The starting design is a 126-residue nanobody set against a putative DNA-damage-inducible protein from Aliivibrio. Every structure and binding outcome here is computed by a prediction model, not measured.

Target: MIYFPYILYKNVLVIYTVNCEVIMRIEMILNSALLPKNGTALIQQEMECRVWQRYPDARIRLRKGTSNHLEIYAPKNDKEAANKLIEEMFNDAEEWLYV

Starting nanobody: DVQLVESGGGLVQAGGSLRVSCAASGRTSSLKQTGWFRQAPGKEREFVAAITLIIGFTYYADSVKGRFTISRDSAKNTVYLQMNSLKPEDTAVYYCAAGRRLSLIHPHRPEKYNYWGQGTQVTVSS

Backbone model:
Amino acid sequence: MIYFPYILYKNVLVIYTVNCEVIMRIEMILNSALLPKNGTALIQQEMECRVWQRYPDARIRLRKGTSNHLEIYAPKNDKEAANKLIEEMFNDAEEWLYV
Amino acid sequence: DVQLVESGGGLVQAGGSLRVSCAASGRTSSLKQTGWFRQAPGKEREFVAAITLIIGFTYYADSVKGRFTISRDSAKNTVYLQMNSLKPEDTAVYYCAAGRRLSLIHPHRPEKYNYWGQGTQVTVSS
């Protein structure tokens, strides 16, 4: 796997291992016509709060559009975890979206 | 407490189009997701499409992508499946299903849905 801690201080390979870091990117497009007036901002705020606790470097981009779309760019296990965080966020929507 | 009623099924020639509807009644405010499943004779029930009811994220089985469109009318508590470019392989009983929890990871799994309609027959002739 890689990227052993011991290599950090003995070998040039440490530099190569650091360059293999993958930064999570989450992109969401919302048709906000049925949302509350501040719905897009509330969704972005809640996503940032929940996602950054586990993935502090994740890049989260939310845009208004004519469709509703969610795409997560990450390694497979992290993609599944991020989908679950967003799933739970929307299952709790009555607590934060309609305040 | 929640009833789902499908309508709009029928007989159509290959290449044609048909729109099926799922009307929800009862305690519909608890619903978070609606899905369409289908079952052909002698086959297992399979996932067709799903839509989340707050935001409207949509999911499709690979076999129907580009041909079928799921949509909703929140004012009527109704979800639609527009089926274009129909093939004989699309012949099945189409079931509407609704869930009290949203599932983004596994929208295709029947156990994620709490309520089921009785089905509507769609027959595509060659």

Numbering runs sequentially along each chain, not by an antibody scheme. The binder's CDR3 lies along a target helix, with R101, L102, L104 and I105 covering the stretch from E80 to N91. In CDR2, I55 rests on target L30, N68 and F90, and F57 on M28, N68, H69 and L70. From CDR1, K32 reaches target N91 and E94. Each round makes swaps in the best design so far, the parent.

## Round 1: I54Y, R101T, L102K

If I54Y, R101T and L102K are tested together, they should come out far behind the parent. No reliable pose emerges. Threonine cannot keep R101's salt bridge to target E88, and lysine puts a charge where leucine packs, but no single swap can be blamed.

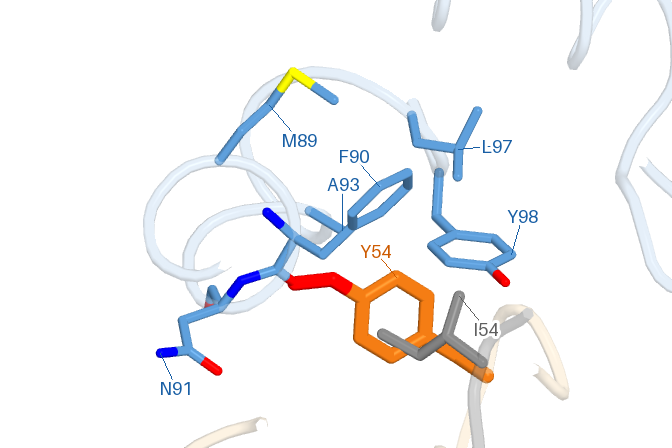
I54Y near target F90, A93, L97 and Y98, with the old side chain gray, the new one orange and target residues blue. Each close-up shows one of several predicted models, with close polar atoms joined by dashes; the text goes by what most predictions agree on, which may be fewer bonds.

## Round 2: G56M, R101L

Carrying G56M and R101L, the binder is predicted to roughly match the parent, which stays. M56 reaches target L34, while L101 keeps contact with N91 but loses the E88 salt bridge. Either that bridge matters little or the new packing offsets it.

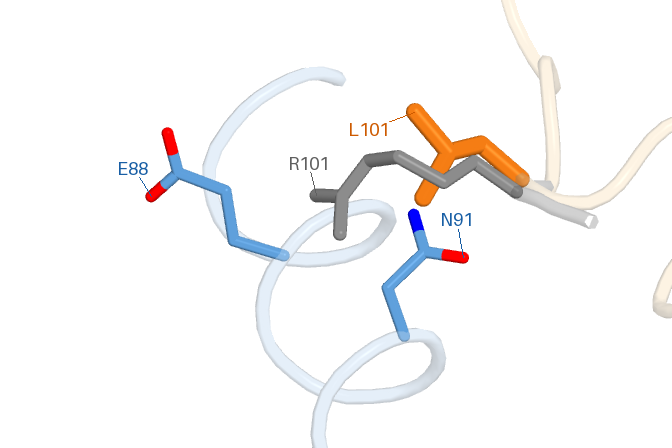
R101L beside target E88 and N91.

## Round 3: G56N, L102D

Here the binder carries G56N and L102D, and is expected to underperform the parent badly. The model cannot place it with confidence. Aspartate would sit beside target E87, so charge repulsion is plausible, though G56N may contribute.

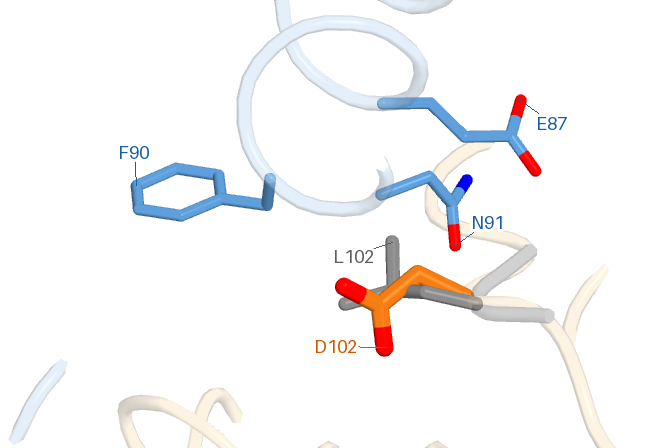
L102D beside target E87, F90 and N91.

## Round 4: K32T

Tested alone, K32T is predicted to land far behind the parent. Lysine forms a salt bridge with target E94 and a hydrogen bond to the N91 backbone. Short, neutral threonine probably replaces neither, and the pose becomes uncertain.

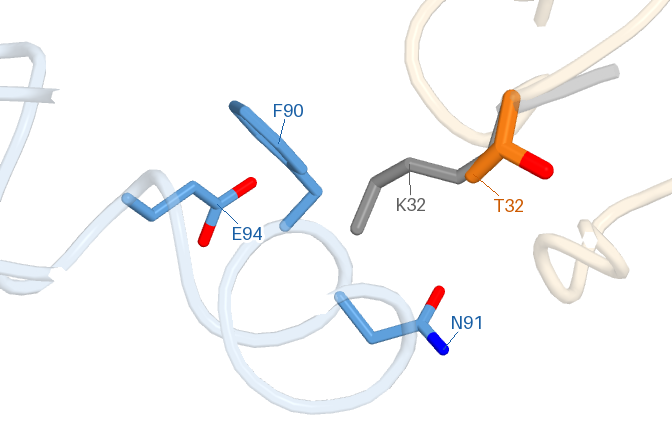
K32T near target F90, N91 and E94.

## Round 5: R101P, L104Y, I105D

With R101P, L104Y and I105D, the modelled interaction is far weaker than the parent's. There is no dependable pose to inspect. Proline may distort CDR3, tyrosine may crowd leucine's spot on target I86 and E87, and aspartate may repel target E80.

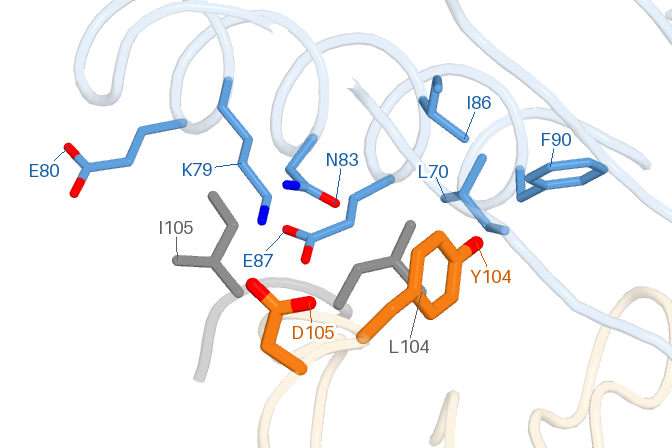
L104Y and I105D near target E80, N83, I86 and E87.

## Round 6: L102H

This version carries L102H and is predicted to underperform the parent. Leucine lies against target E87, with a backbone hydrogen bond to N91. Histidine yields no convincing pose, suggesting that a more polar side chain suits this spot poorly.

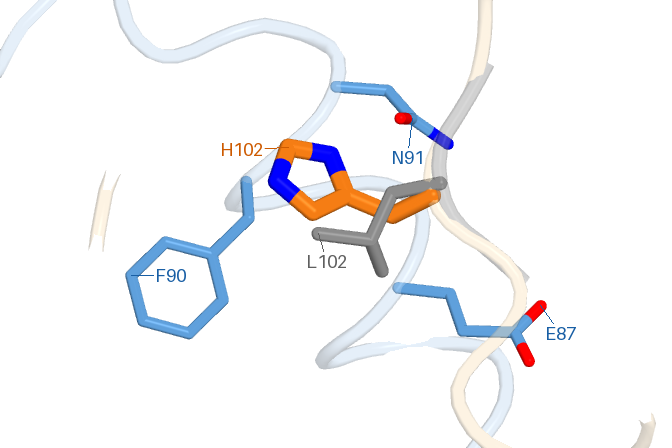
L102H beside target E87, F90 and N91.

## Round 7: I105R, H106Y

If I105R and H106Y are tested, they should come out ahead of the parent. R105 keeps isoleucine's packing on target E80, N83 and K84, adding salt bridges to E80 and E87 and a backbone hydrogen bond to E87. Y106 hydrogen-bonds to target E80, where histidine has no lasting contact. Both plausibly suit this acidic patch, and both carry forward.

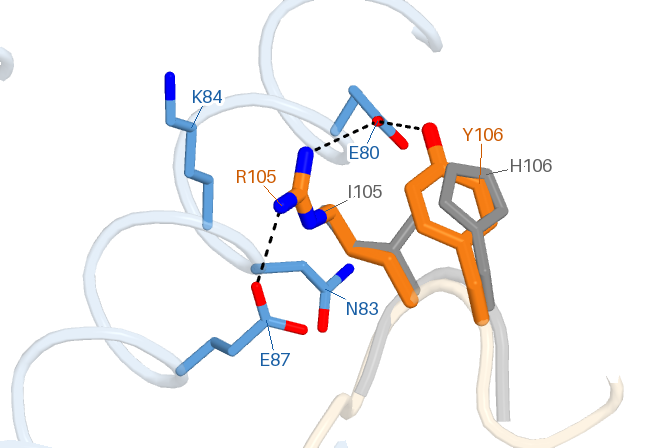
I105R and H106Y against target E80, N83, K84 and E87.

## Round 8: K32R, I54F, I55Y

Carrying K32R, I54F and I55Y, the binder has a far weaker predicted interaction than the parent, and no trustworthy pose. All three side chains grow, so crowding is possible, for instance where I55 fits against target L30, N68 and F90.

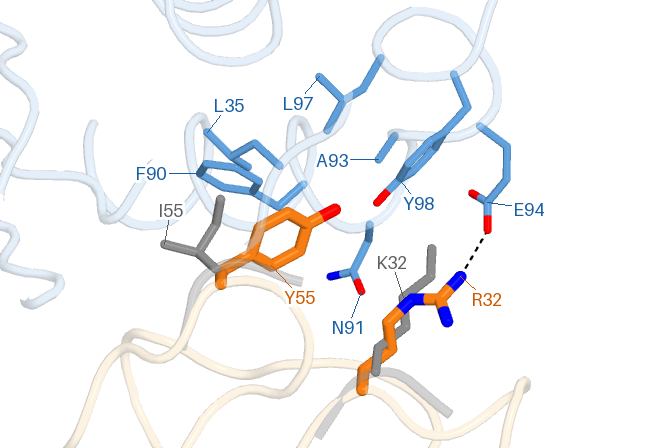
I55Y and K32R near target L35, F90, N91 and E94.

## Round 9: G56T

Here the binder carries G56T, and is expected to outperform the parent. Glycine only grazes target N68, whereas T56 makes a backbone hydrogen bond to it. Binder I55 loses its own bond to N68, however, so the contacts don't fully explain the gain. T56 is kept.

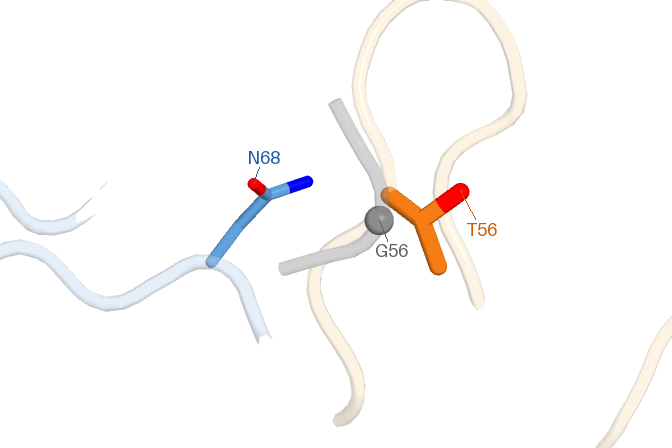
G56T beside target N68.

## Round 10: I54W, R105D

Tested together, I54W and R105D are predicted to fall behind the parent. Tryptophan turns glancing contacts into packing on target F90, A93 and L97, and hydrogen-bonds to the F90 backbone. But D105 forfeits the salt bridges to target E80 and E87, and binder I55 slips off L30. The charge reversal may outweigh any benefit from tryptophan.

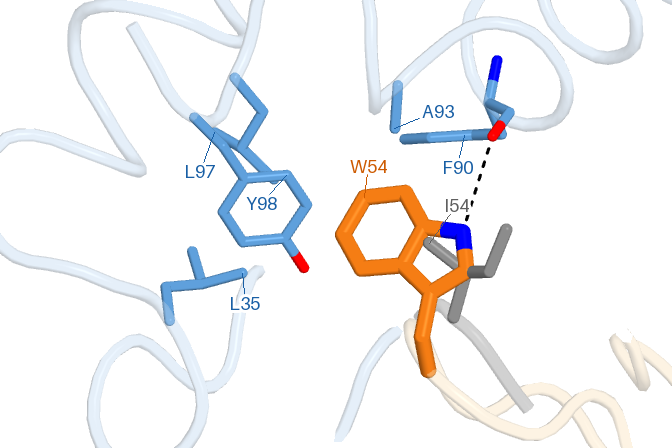
I54W among target L35, F90, A93, L97 and Y98.

## Round 11: I54T, I55V

With I54T and I55V, the computed interaction is weaker than the parent's. T54 gains a backbone hydrogen bond to target Y98, but V55 trades L30 and N68 for L35, and binder F57 leaves M28 and L70. CDR2 seems to shift away from its hydrophobic footing.

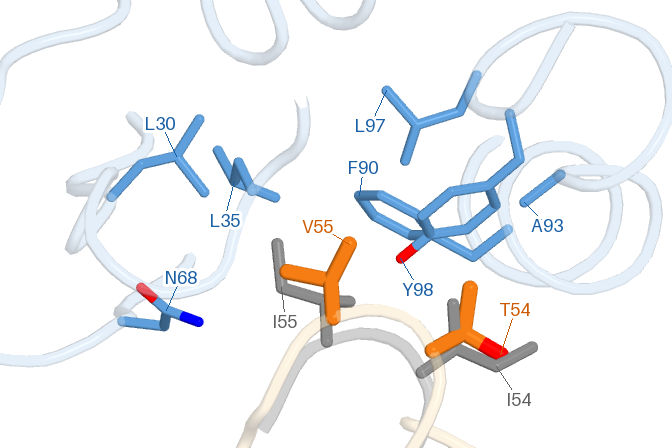
I55V and I54T near target L30, L35, N68, F90 and Y98.

## Round 12: I55V, T56G, S103T

This version carries I55V, T56G and S103T, and is predicted to outperform the parent. Valine now keeps isoleucine's contacts with target L30, N68 and F90, and takes over the backbone bond to N68 as position 56 returns to glycine. Binder I54 settles onto F90, while T103 hydrogen-bonds to target E87 just as serine does. All three swaps carry forward, and valine's effect appears to depend on its neighbors.

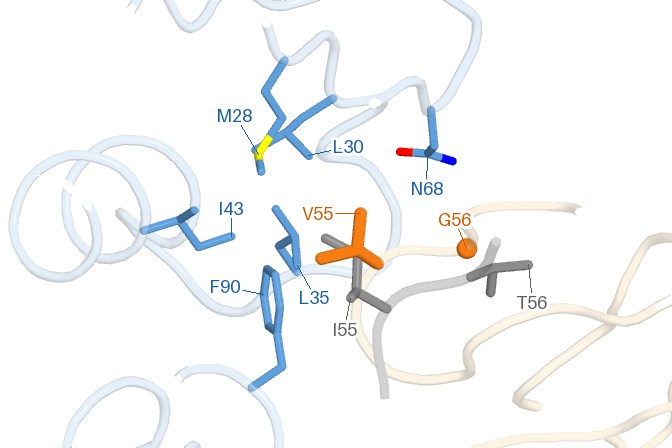
I55V and T56G near target L30, N68 and F90.

## Round 13: T34V, L102F, R105L

If T34V, L102F and R105L are tested, they should come out ahead of the parent. F102 leaves target E87 but stays on F90 and keeps the backbone bond to N91. L105 gives up the salt bridges while still covering target E80, N83 and K84, and binder L104 gains L70 and N83. Binder K32 and T103 lose their hydrogen bonds to the target, and V34 makes no lasting contact. Better nonpolar packing may repay the polar losses, though the credit can't be divided. This becomes the parent.

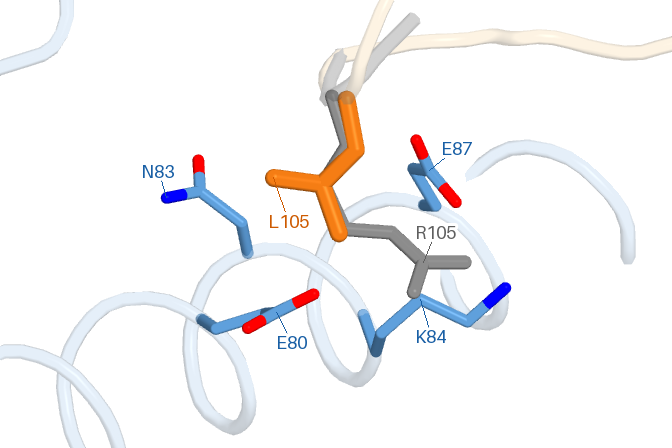
R105L against target E80, N83, K84 and E87.

## Round 14: Y106H

Carrying Y106H, the binder is predicted to bind about as well as the parent. The hydrogen bond to target E80 disappears, so it seems to add little in this setting. The parent keeps Y106.

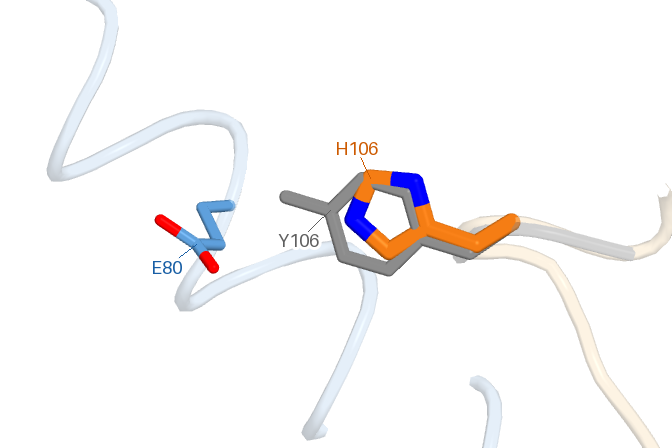
Y106H beside target E80.

## Round 15: G56S

Here the binder carries G56S, and is expected to match the parent. Serine adds a backbone hydrogen bond to target N68, while binder F57 loses contact with M28. The two may cancel, and glycine stays.

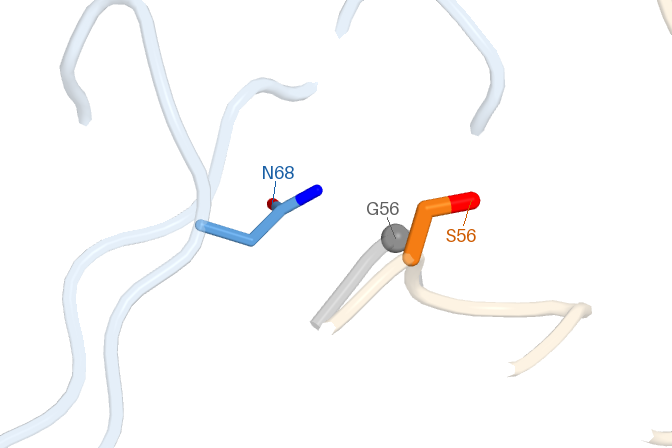
G56S beside target N68.

## Round 16: R101K

If R101K is tested, it should finish level with the parent. Arginine by now only leans on target N91, with no salt bridge, so lysine's fainter contact probably costs little. R101 stays.

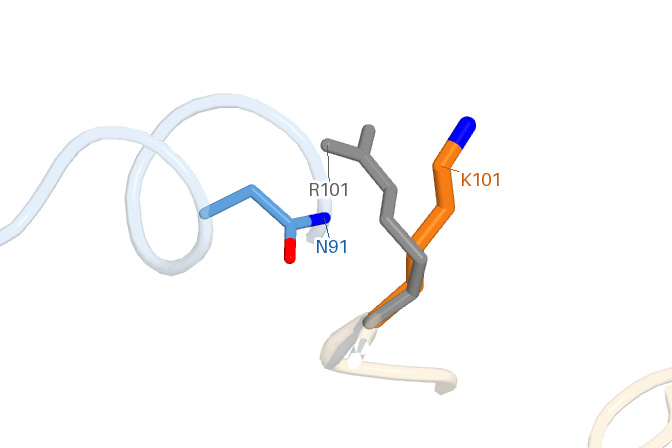
R101K beside target N91.

## Round 17: K32I, F57L, R101L

With K32I, F57L and R101L, the modelled interaction is far weaker than the parent's. L57 touches target L30 and N68 but lacks the ring's contacts with M28, H69 and L70. Binder I32 and L101 merely brush N91. Since R101L is tolerated in round 2, the other two swaps are likelier causes.

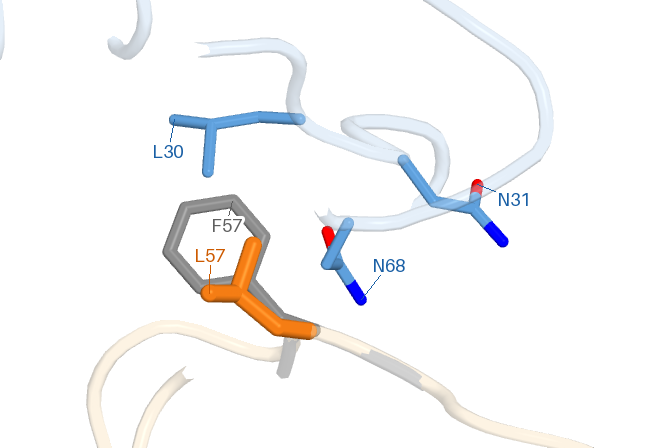
F57L near target L30, N31 and N68, with the old binder laid onto the new pose.

## Round 18: I54V, L104N

This version carries I54V and L104N, and is predicted to underperform the parent. V54 keeps target F90 and adds A93. N104 hydrogen-bonds to target N83 but loses leucine's packing on I86 and E87, and binder L105 leaves K84. That lost packing may outweigh the contacts gained elsewhere.

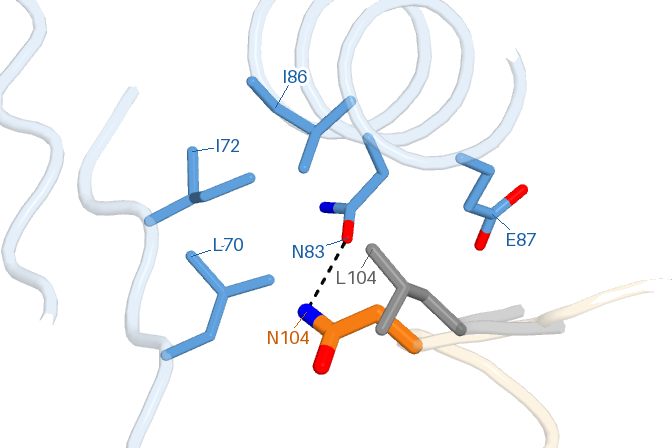
L104N among target L70, N83, I86 and E87.

## What this target wants

The best design comes from round 13. It differs from the start by T34V, I55V, L102F, S103T, I105L and H106Y, and is predicted to bind far better, with a confidently modelled interface.

Final nanobody: DVQLVESGGGLVQAGGSLRVSCAASGRTSSLKQVGWFRQAPGKEREFVAAITLIVGFTYYADSVKGRFTISRDSAKNTVYLQMNSLKPEDTAVYYCAAGRRFTLLYPHRPEKYNYWGQGTQVTVSS

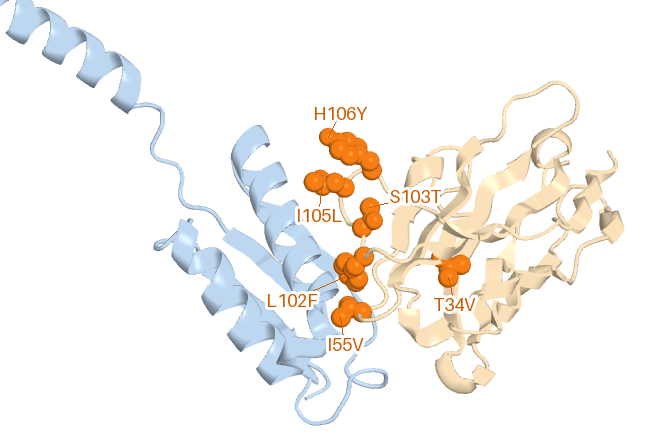
The whole final complex, with the target pale blue, the binder pale orange and side chains that differ from the start as orange spheres.

The predictions favor a largely hydrophobic grip, secured by backbone hydrogen bonds to target E87 and N91. In the binder's CDR3, that means phenylalanine or leucine at 102 by target F90, leucine at 104 against L70 and I86, and leucine or arginine at 105 across E80, N83 and K84. In CDR2, it means isoleucine at 54 and valine or isoleucine at 55 around target F90, with binder F57 spanning M28, H69 and L70.

They also favor keeping binder K32, while positions 56, 101 and 106 allow more freedom. The swaps to avoid, mostly judged in combinations, are acids at 102 or 105 near the target's glutamates, polar side chains at 102 or 104, bulky rings at 54 or 55, and shorter side chains at 32 or 57. An extra hydrogen bond seldom improves predicted binding when packing is lost along the way.